Substitutions in an antibody Fv directed at an HMA domain-containing protein

The binding site on this HMA domain-containing protein posed a problem of mixed chemistry. Its helices displayed basic and acidic side chains side by side, interspersed with small alanines, while an adjoining loop exposed a proline. A binder had to cover these modest nonpolar patches without stranding the surrounding charges away from water or a partner.

Target sequence: MQVQVEGMSCGHCVKAVTRAIIERDPNAKVNVDLGAGSVDVQSGLSAAEVSAAITEAGYTVRGTQT

Starting antibody Fv: VH: EVQLLESGGGLVQPGGSLRLSCAASGFTISDDDMSWVRQAPGKGLEWVSSIMVGGSRTYYADSVKGRFTISRDNSKNTLYLQMNSLRAEDTAVYYCARDAFYDPDNGKYEGVWGQGTTVTVSS VL: QAVLTQPASLSASPGASASLTCTLRSGINVGRRFIYWYQQKPGSPPQYLLRYFSDSNKQQGSGVPSRFSGSKDASANAGILLISGLQSEDEADYYCMIYRYLREVFGGGTKLTVL

This is the structural model for those sequences.
């Protein structure tokens, strides 16, 4: 799934978002594109679970696309 | 090698304040999540506070919310814990720790603990 | 209900094995969590031992002997630290930890006595 995320401005954001998702699914594959403001997630987590993880990391989810 | 060294502990009266410092060497403190964990005499480990990489998110145990503030100074490579309105139950050894969280980009990554600094809150 | 429950103490003989359990509260699935383990000897800070998610996703801490290993008991909803070939220096307190909502949650610790 792909998630649009507001407020990701630096490389530290990549680690923060990745950690939040991996805490809930350690086998998830996460790719963050800072330029596009998007996060690609390959996981058994639902879109709601991924959005909650990113929100807990301090970022705003603008949308999800599967 | 990665090392953490705490300082600033001491004896303080209830209602007093202290600031703990944690000097980091062997890594850049802003690149990792950092935490404070305490241990009261004869008791187990209790997480106190964390500051996330990027610095915009901080978390606190319910027992310290509103009284303690975690922060860092990247130019000094140093983590802080400002402790206000201290109570007898805050008496503990305070450990600074680099987060142990799994890093998919570095399979050898692991958490690191300092030696601790003792805070005693007593009349 | 505590988030992580560890027995307060455990005794074992030199050369034997000890199995230290860390039981997660109902509603937290051990199969979806890394379990982190720490050793603390008297007068010393805690030392990281290992983390375990699965046999294909685990990590031994630097300098930690291979006789320390992690596993899980899904039926008991528990993480397990196995120490084989017990030595007197293994006498210590052992803590498990998980991350929950980006917060560190420790168990109460187990005092291991080697007699």
């Amino acid at each position: 799934m792909q998630v649009q995320v507001e407020g990701m401005s630096c490389g530290h954001c990549v680690k923060a978002v990745t950690r939040a998702i991996i805490e809930r699914d350690p086998n998830a594959k996460v790719n963050v594109d800072l330029g596009a403001g998007s996060v690609d997630v390959q996981s058994g987590l639902s879109a709601a679970e991924v959005s909650a993880a990113i929100t807990e990391a301090g970022y705003t989810v603008r949308g999800t696309q599967t | 090698e990665v090392q953490l060294l705490e300082s600033g502990g001491g004896l303080v009266q209830p209602g007093g304040s202290l600031r703990l410092s944690c000097a980091a060497s062997g890594f850049t403190i802003s690149d990792d999540d950092m935490s404070w964990v305490r241990q009261a005499p004869g008791k187990g480990l209790e997480w106190v506070s964390s500051i996330m990489v990027g610095g915009s998110r901080t978390y606190y145990a319910d027992s310290v919310k509103g009284r303690f503030t975690i922060s860092r100074d990247n130019s000094k490579n140093t983590l802080y814990l400002q402790m206000n309105s201290l109570r007898a139950e805050d008496t503990a050894v305070y450990y600074c720790a680099r987060d142990a969280f799994y890093d998919p980009d570095n399979g050898k990554y692991e958490g690191v603990w300092g030696q601790g600094t003792t805070v005693t809150v007593s009349s | 209900q505590a988030v992580l429950t560890q027995p307060a103490s455990l005794s074992a003989s030199p050369g034997a094995s000890a199995s230290l359990t860390c039981t997660l509260r109902s509603g937290i699935n051990v199969g979806r969590r890394f379990i982190y383990w720490y050793q603390q000897k008297p007068g010393s800070p805690p030392q990281y031992l290992l983390r375990y998610f699965s046999d294909s996703n685990k990590q031994q801490g630097s300098g930690v002997p291979s006789r320390f290993s992690g596993s899980k008991d899904a039926s008991a909803n528990a993480g397990i630290l196995l120490i084989s070939g017990l030595q007197s220096e293994d006498e210590a307190d052992y803590y498990c930890m998980i991350y929950r909502y980006l917060r560190e949650v420790f168990g109460g610790g187990t005092k291991l006595t080697v007699l």

Residues were numbered sequentially along each chain, and antibody residues were labelled heavy or light. All structures and effects on binding came from computation rather than measurement. Each step was made on, and compared with, the best design up to that point, termed the reference. In the starting design, heavy D32 formed a salt bridge with target K15, heavy D33 and D99 with target R19, and light R33 with target E23.

Step 1. Heavy M52W was expected to leave affinity about unchanged. The CDR-H2 methionine had only grazed target R19, whereas tryptophan lay against target K15, A16 and R19. Neighbouring heavy V53 lost its contact with target K15, which may have offset the added packing. The substitution was not retained.

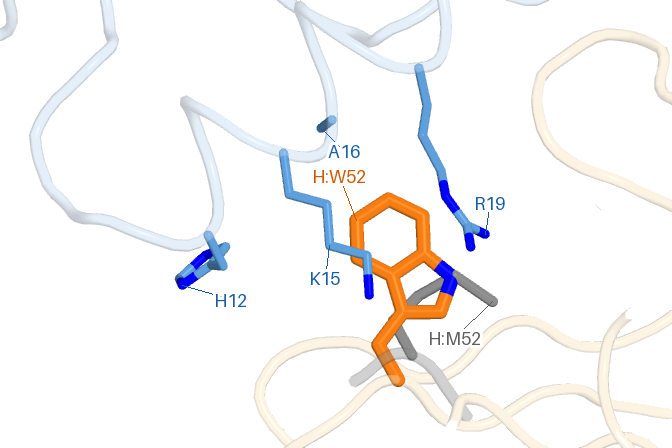
Heavy M52W near target H12, K15, A16 and R19, with the earlier binder superposed on the new pose, the old side chain gray, the new one orange and target residues blue. Throughout, dashed lines are the polar contacts of just the one model drawn; some don't hold up in repeat predictions, and the text doesn't count them.

Step 2. Light F53H was expected to reduce affinity greatly. The CDR-L2 phenylalanine had rested on target P26 and N27, and the variant could not be placed reliably. A smaller, more polar ring may have covered this loop less well in the starting background, but no dependable structure supported that explanation.

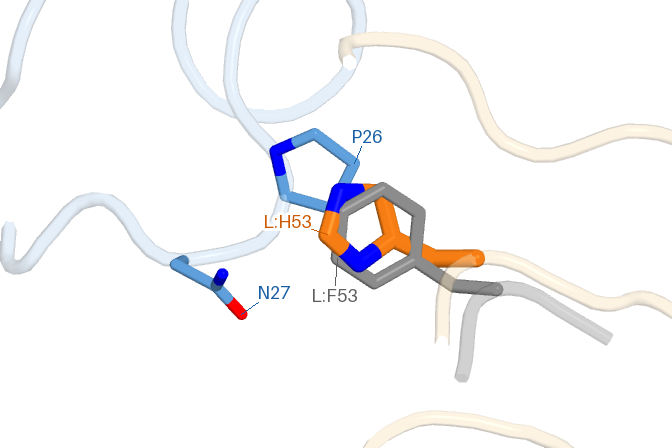
Light F53H beside target P26 and N27.

Step 3. For heavy V53W, the expectation was reduced affinity. This CDR-H2 valine had fitted against target H12, K15 and A16. The variant's binding geometry was uncertain, so crowding of the helix by the much larger indole was only a possible cause.

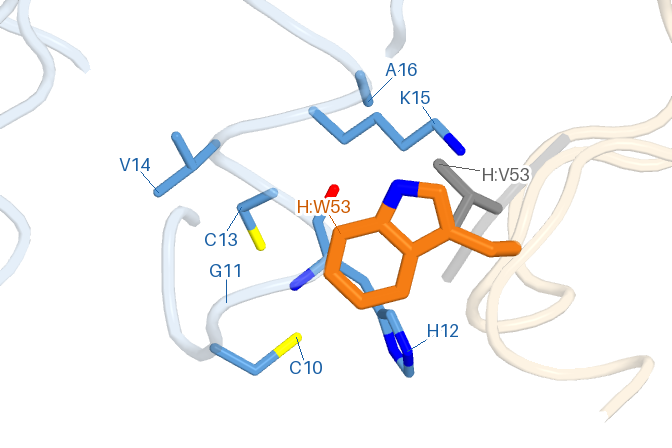
Heavy V53W, superposed on the earlier design's pose, with target residues C10 through A16.

Step 4. Heavy F101Y was expected to reduce affinity. In CDR-H3, the phenylalanine had packed against target R19, I22 and E23. Tyrosine adds only a hydroxyl, which can be costly to bury without a hydrogen-bond partner, although the variant gave no reliable pose in which to check this.

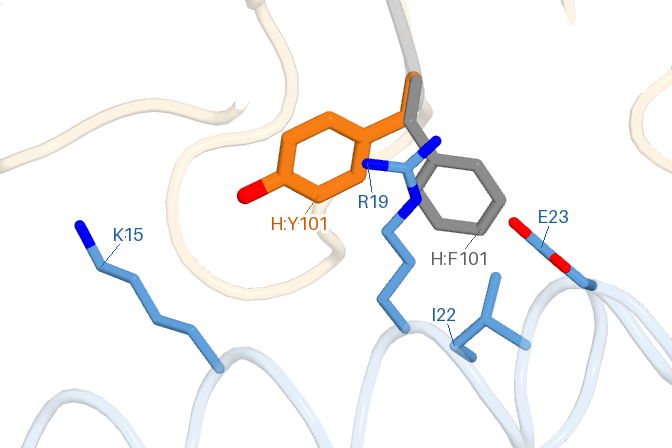
Heavy F101Y among target K15, R19, I22 and E23.

Step 5. Light N57H was expected to enhance affinity, and the variant became the reference. The CDR-L2 asparagine had scarcely reached target P26 and N27, whereas histidine settled against the proline, plausibly offering it a broader, flat surface. Heavy Y102 also gained packing with target P26 and a backbone hydrogen bond with target E23, and light R32 bonded to the backbone of target G44. Contacts of heavy F101 with target I22 and light F53 with target N27 were lost.

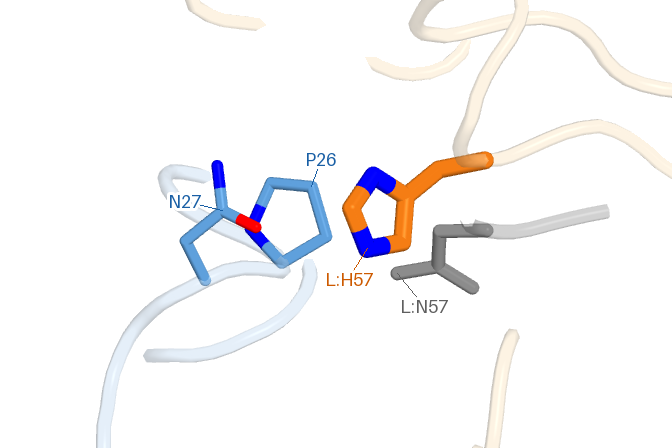
Light N57H beside target P26 and N27.

Step 6. Together, heavy D103I and light Y99W were expected to reduce affinity. In CDR-H3, a salt bridge from the aspartate to target R19 gave way to isoleucine packing on target K15. In CDR-L3, tryptophan kept the tyrosine's contact with target E23 and added target R19. Among other shifts, heavy D32 gained a salt bridge with target K15, while heavy F101 left target E23. Removing a counter-charge for target R19 may have been costly, but the two substitutions were not separated.

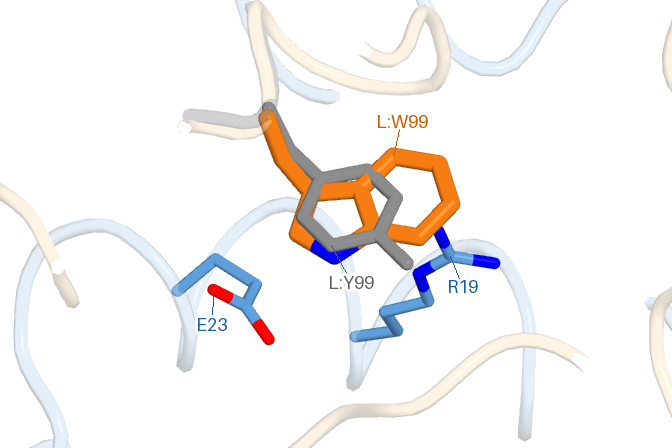
Light Y99W with target R19 and E23.

Step 7. A reduction in affinity was expected from light F53I. Phenylalanine had contacted target R24 and P26 in the reference, but isoleucine reached only the proline. Heavy F101 lost its packing with target E23, and the hydrogen bonds gained in step 5 disappeared. A branched aliphatic group appeared to be a poor replacement for a flat ring here.

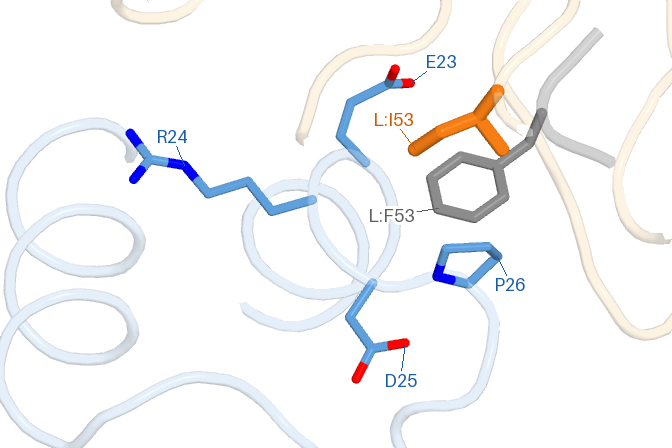
Light F53I with target E23, R24, D25 and P26.

Step 8. Light F34I was expected to reduce affinity sharply. The CDR-L1 phenylalanine had spanned target E23 and P26, where the helix ran into the loop. No trustworthy pose emerged for the variant, but isoleucine may have lacked the reach and flat face needed to cover both residues.

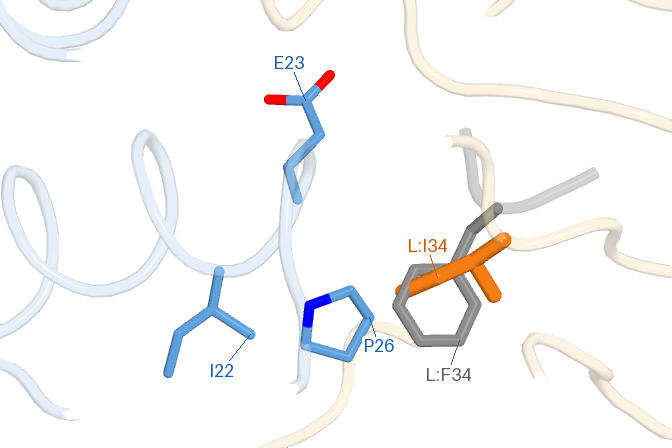
Light F34I near target I22, E23 and P26.

Step 9. With light Y101R, affinity was expected to remain about the same, and the reference was kept. The CDR-L3 tyrosine had hydrogen-bonded to target R24 and packed against target R24, A53 and E56, of which arginine retained only E56. A few contacts elsewhere also lapsed, including that of light L102 with target R19. Tolerance of these losses suggested that the tyrosine ring was dispensable.

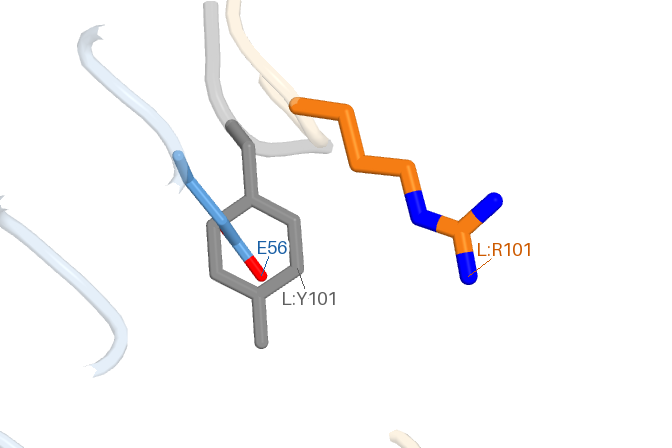
Light Y101R beside target E56, with the earlier binder superposed on the new pose.

Step 10. Heavy M52W, now made in the presence of light H57, was expected to enhance affinity and was carried forward. Methionine had made no persistent target contact, whereas tryptophan covered target K15 and A16. Salt bridges formed from heavy D33 to target K15 and from light R33 to target E56, which also gained a backbone hydrogen bond with light Y101. Heavy V53 and R57 lost packing with target K15 and Y59, respectively, and heavy Y102 lost its bond to target E23. Because the indole had also packed in step 1, the accompanying polar contacts may have explained the different outcome.

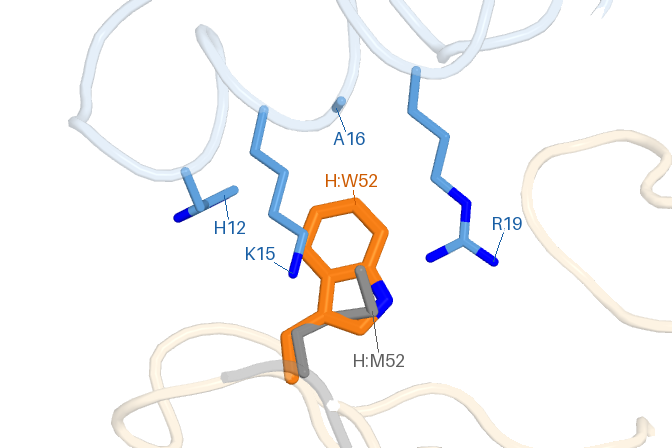
Heavy M52W near target H12, K15, A16 and R19, with the earlier binder superposed on the new pose.

Step 11. For light H57L, a large reduction in affinity was expected. In the reference, histidine had packed against target P26 and N27 and hydrogen-bonded to the latter. Leucine could supply neither a ring nor that bond, a plausible explanation that remained tentative because the variant's placement was unresolved.

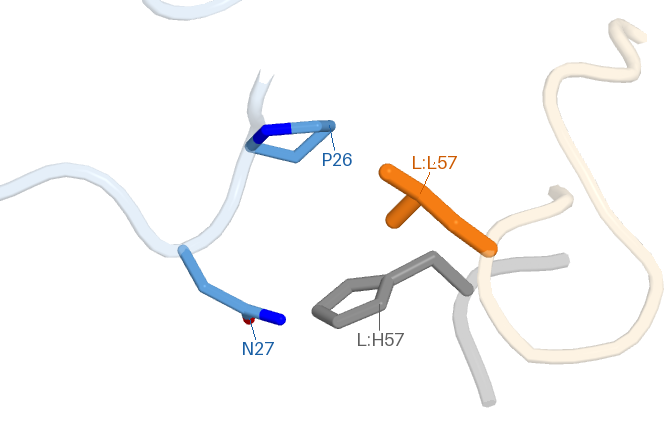
Light H57L beside target P26 and N27.

Step 12. Light L102P was expected to reduce affinity. The CDR-L3 leucine had occupied a nonpolar patch formed by target A16, A20 and A57, whereas proline merely brushed target E56 and A57. Heavy W52 also lost contact with target K15, and light Y101 lost its backbone bond with target E56. Proline was probably too short for the patch and may have distorted the loop.

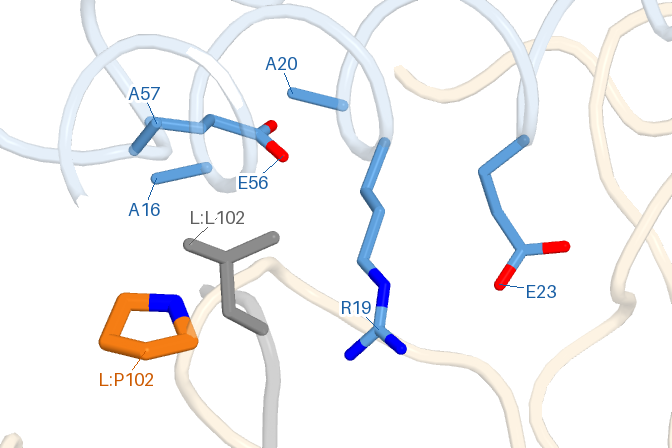
Light L102P with target A16, R19, A20, E23, E56 and A57.

Step 13. The combination of light R32K and light Y101A was expected to reduce affinity greatly. In CDR-L1, lysine preserved the arginine's packing with target R24 and L45 and its salt bridge with target E49, against which it also packed. Alanine preserved the tyrosine's packing and backbone bond with target E56. The contacts therefore did not explain the result.

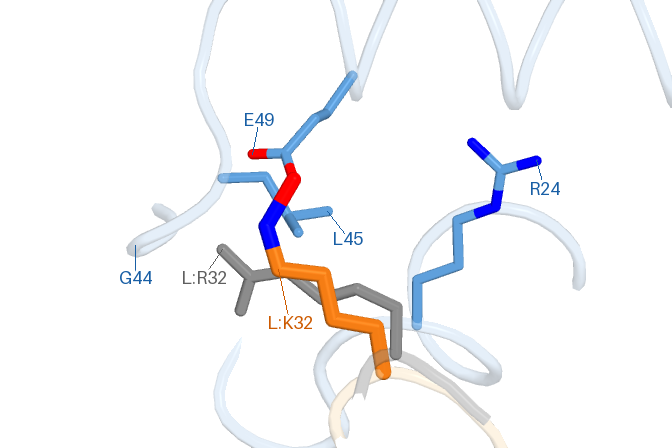
Light R32K among target R24, G44, L45 and E49.

Step 14. Heavy G107P with light F53H was expected to enhance affinity, and both entered the reference. Histidine kept the phenylalanine's contact with target P26 and exchanged packing on target R24 for hydrogen bonds to the backbone of target E23 and R24. Neither glycine nor proline at heavy 107 made lasting target contact, although proline may have stiffened CDR-H3. The contrast with step 2 could have reflected this proline or the substitutions retained in between, so neither member of the pair could be credited alone.

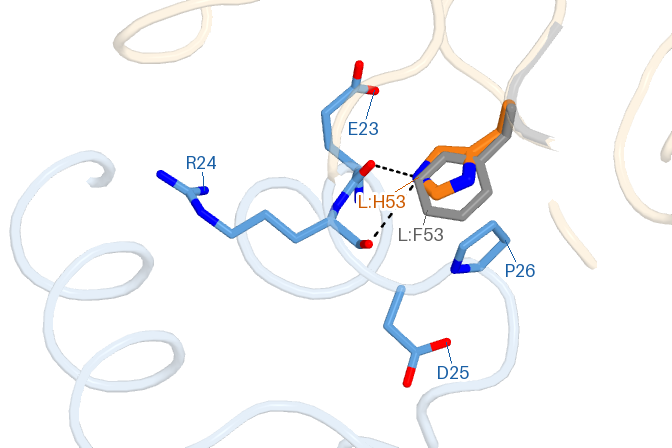
Light F53H with target E23, R24, D25 and P26.

Step 15. Light F34Y and light Y36F, both in CDR-L1, were together expected to reduce affinity. Light Y34 retained the phenylalanine's packing with target E23 and P26 and its backbone bond with E23. At light 36, a marginal contact with target E23 disappeared. Moving a hydroxyl between these positions may have worsened the glutamate's surroundings, but the contacts offered little explanation.

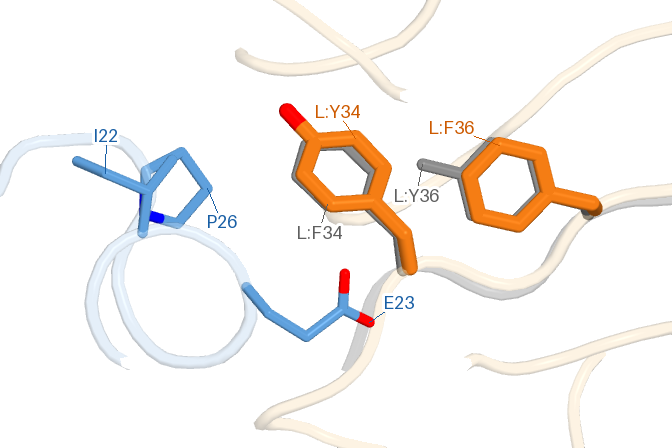
Light F34Y and light Y36F near target I22, E23 and P26.

Step 16. Reduced affinity was expected for light L102I. Isoleucine gave up the leucine's contacts with target A16, A20 and A57 and only skimmed target R19. New packing of heavy W52 on target H12 and light Y101 on target A57 apparently did not compensate. As the two side chains are isomers, the alanine patch seemed to select for shape and reach, consistent with step 12.

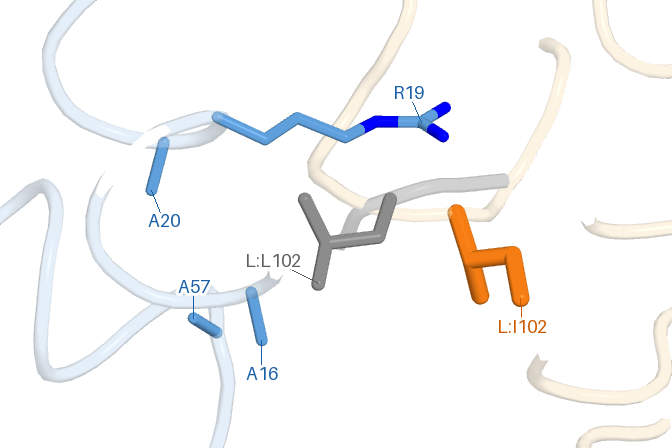
Light L102I with target A16, R19, A20 and A57.

Step 17. Heavy D33Q combined with light F34Y was expected to reduce affinity. The CDR-H1 aspartate had formed salt bridges with target K15 and R19, whereas neutral glutamine made only glancing contact with R19. Light Y34 still covered target E23 and P26, but the backbone bonds from light 34 and 101 were lost, while heavy D31, W52 and R57 gained contacts. The missing charge was a plausible cause, although light F34Y had also been part of the unfavorable pair in step 15.

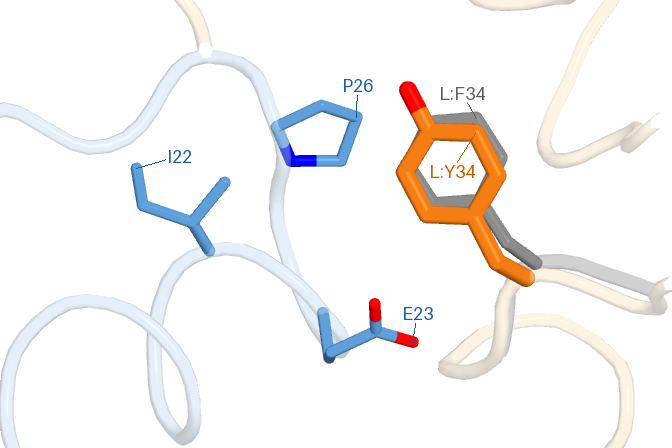
Light F34Y near target I22, E23 and P26.

Step 18. Heavy R57K with light Y101A was expected to have little effect on affinity, and neither was retained. In CDR-H2, lysine kept the arginine's packing on target H12 without its hydrogen bond. Alanine lost the tyrosine's packing on target E56 but kept the backbone bond, and light L102 lost contact with target A20. Along with step 9, this suggested that light 101 was permissive and pointed to light R32K as the likelier liability in step 13, though it was never tested alone.

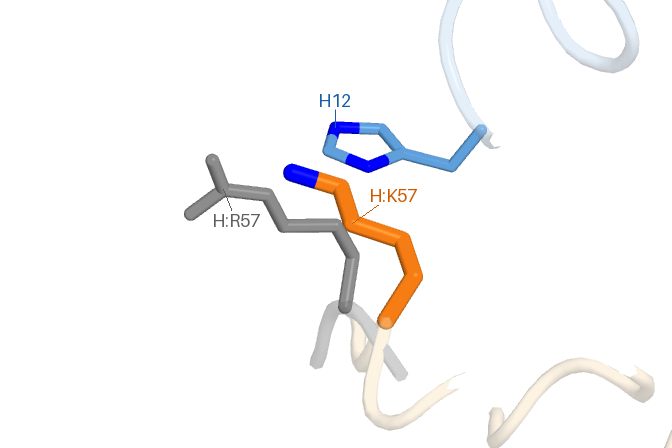
Heavy R57K beside target H12.

The best design overall was that of step 14, which carried heavy M52W and G107P and light F53H and N57H. Its interface was predicted with confidence, and its expected affinity was greatly enhanced relative to the start.

Final antibody Fv: VH: EVQLLESGGGLVQPGGSLRLSCAASGFTISDDDMSWVRQAPGKGLEWVSSIWVGGSRTYYADSVKGRFTISRDNSKNTLYLQMNSLRAEDTAVYYCARDAFYDPDNPKYEGVWGQGTTVTVSS VL: QAVLTQPASLSASPGASASLTCTLRSGINVGRRFIYWYQQKPGSPPQYLLRYHSDSHKQQGSGVPSRFSGSKDASANAGILLISGLQSEDEADYYCMIYRYLREVFGGGTKLTVL

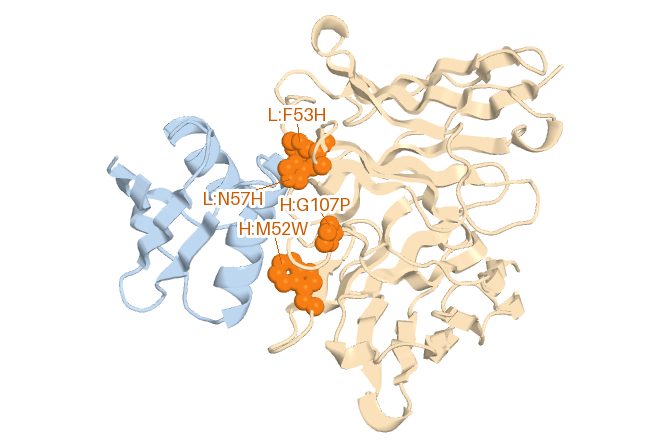
The whole final complex, with the target pale blue, the binder pale orange and side chains that differ from the start shown as orange spheres.

Against this target, the predictions favored charge pairing surrounded by closely fitted side chains. Acidic heavy D33 and D99 met the basic patch of target K15 and R19, while light R32 and R33 met target E49 and E56, although none of these charges was varied alone. Along the helices, the preferred residues were phenylalanine at heavy 101 over target R19 and E23, leucine at light 102 on the alanine patch and, once light H57 was present, tryptophan at heavy 52 over target K15 and A16. Around target P26, the predictions favored rings: phenylalanine at light 34, histidine at light 57 and an aromatic residue at light 53, where histidine was favored only in the later background alongside heavy P107.

Light 101 and, less certainly, heavy 57 appeared to tolerate change. The predictions argued against aliphatic replacements for the rings around target P26, tryptophan at heavy 53, tyrosine at heavy 101, and proline or isoleucine at light 102. Paired substitutions also gave grounds for caution about neutralizing heavy D33 or D103, replacing light R32 with lysine, or adding a hydroxyl to light F34.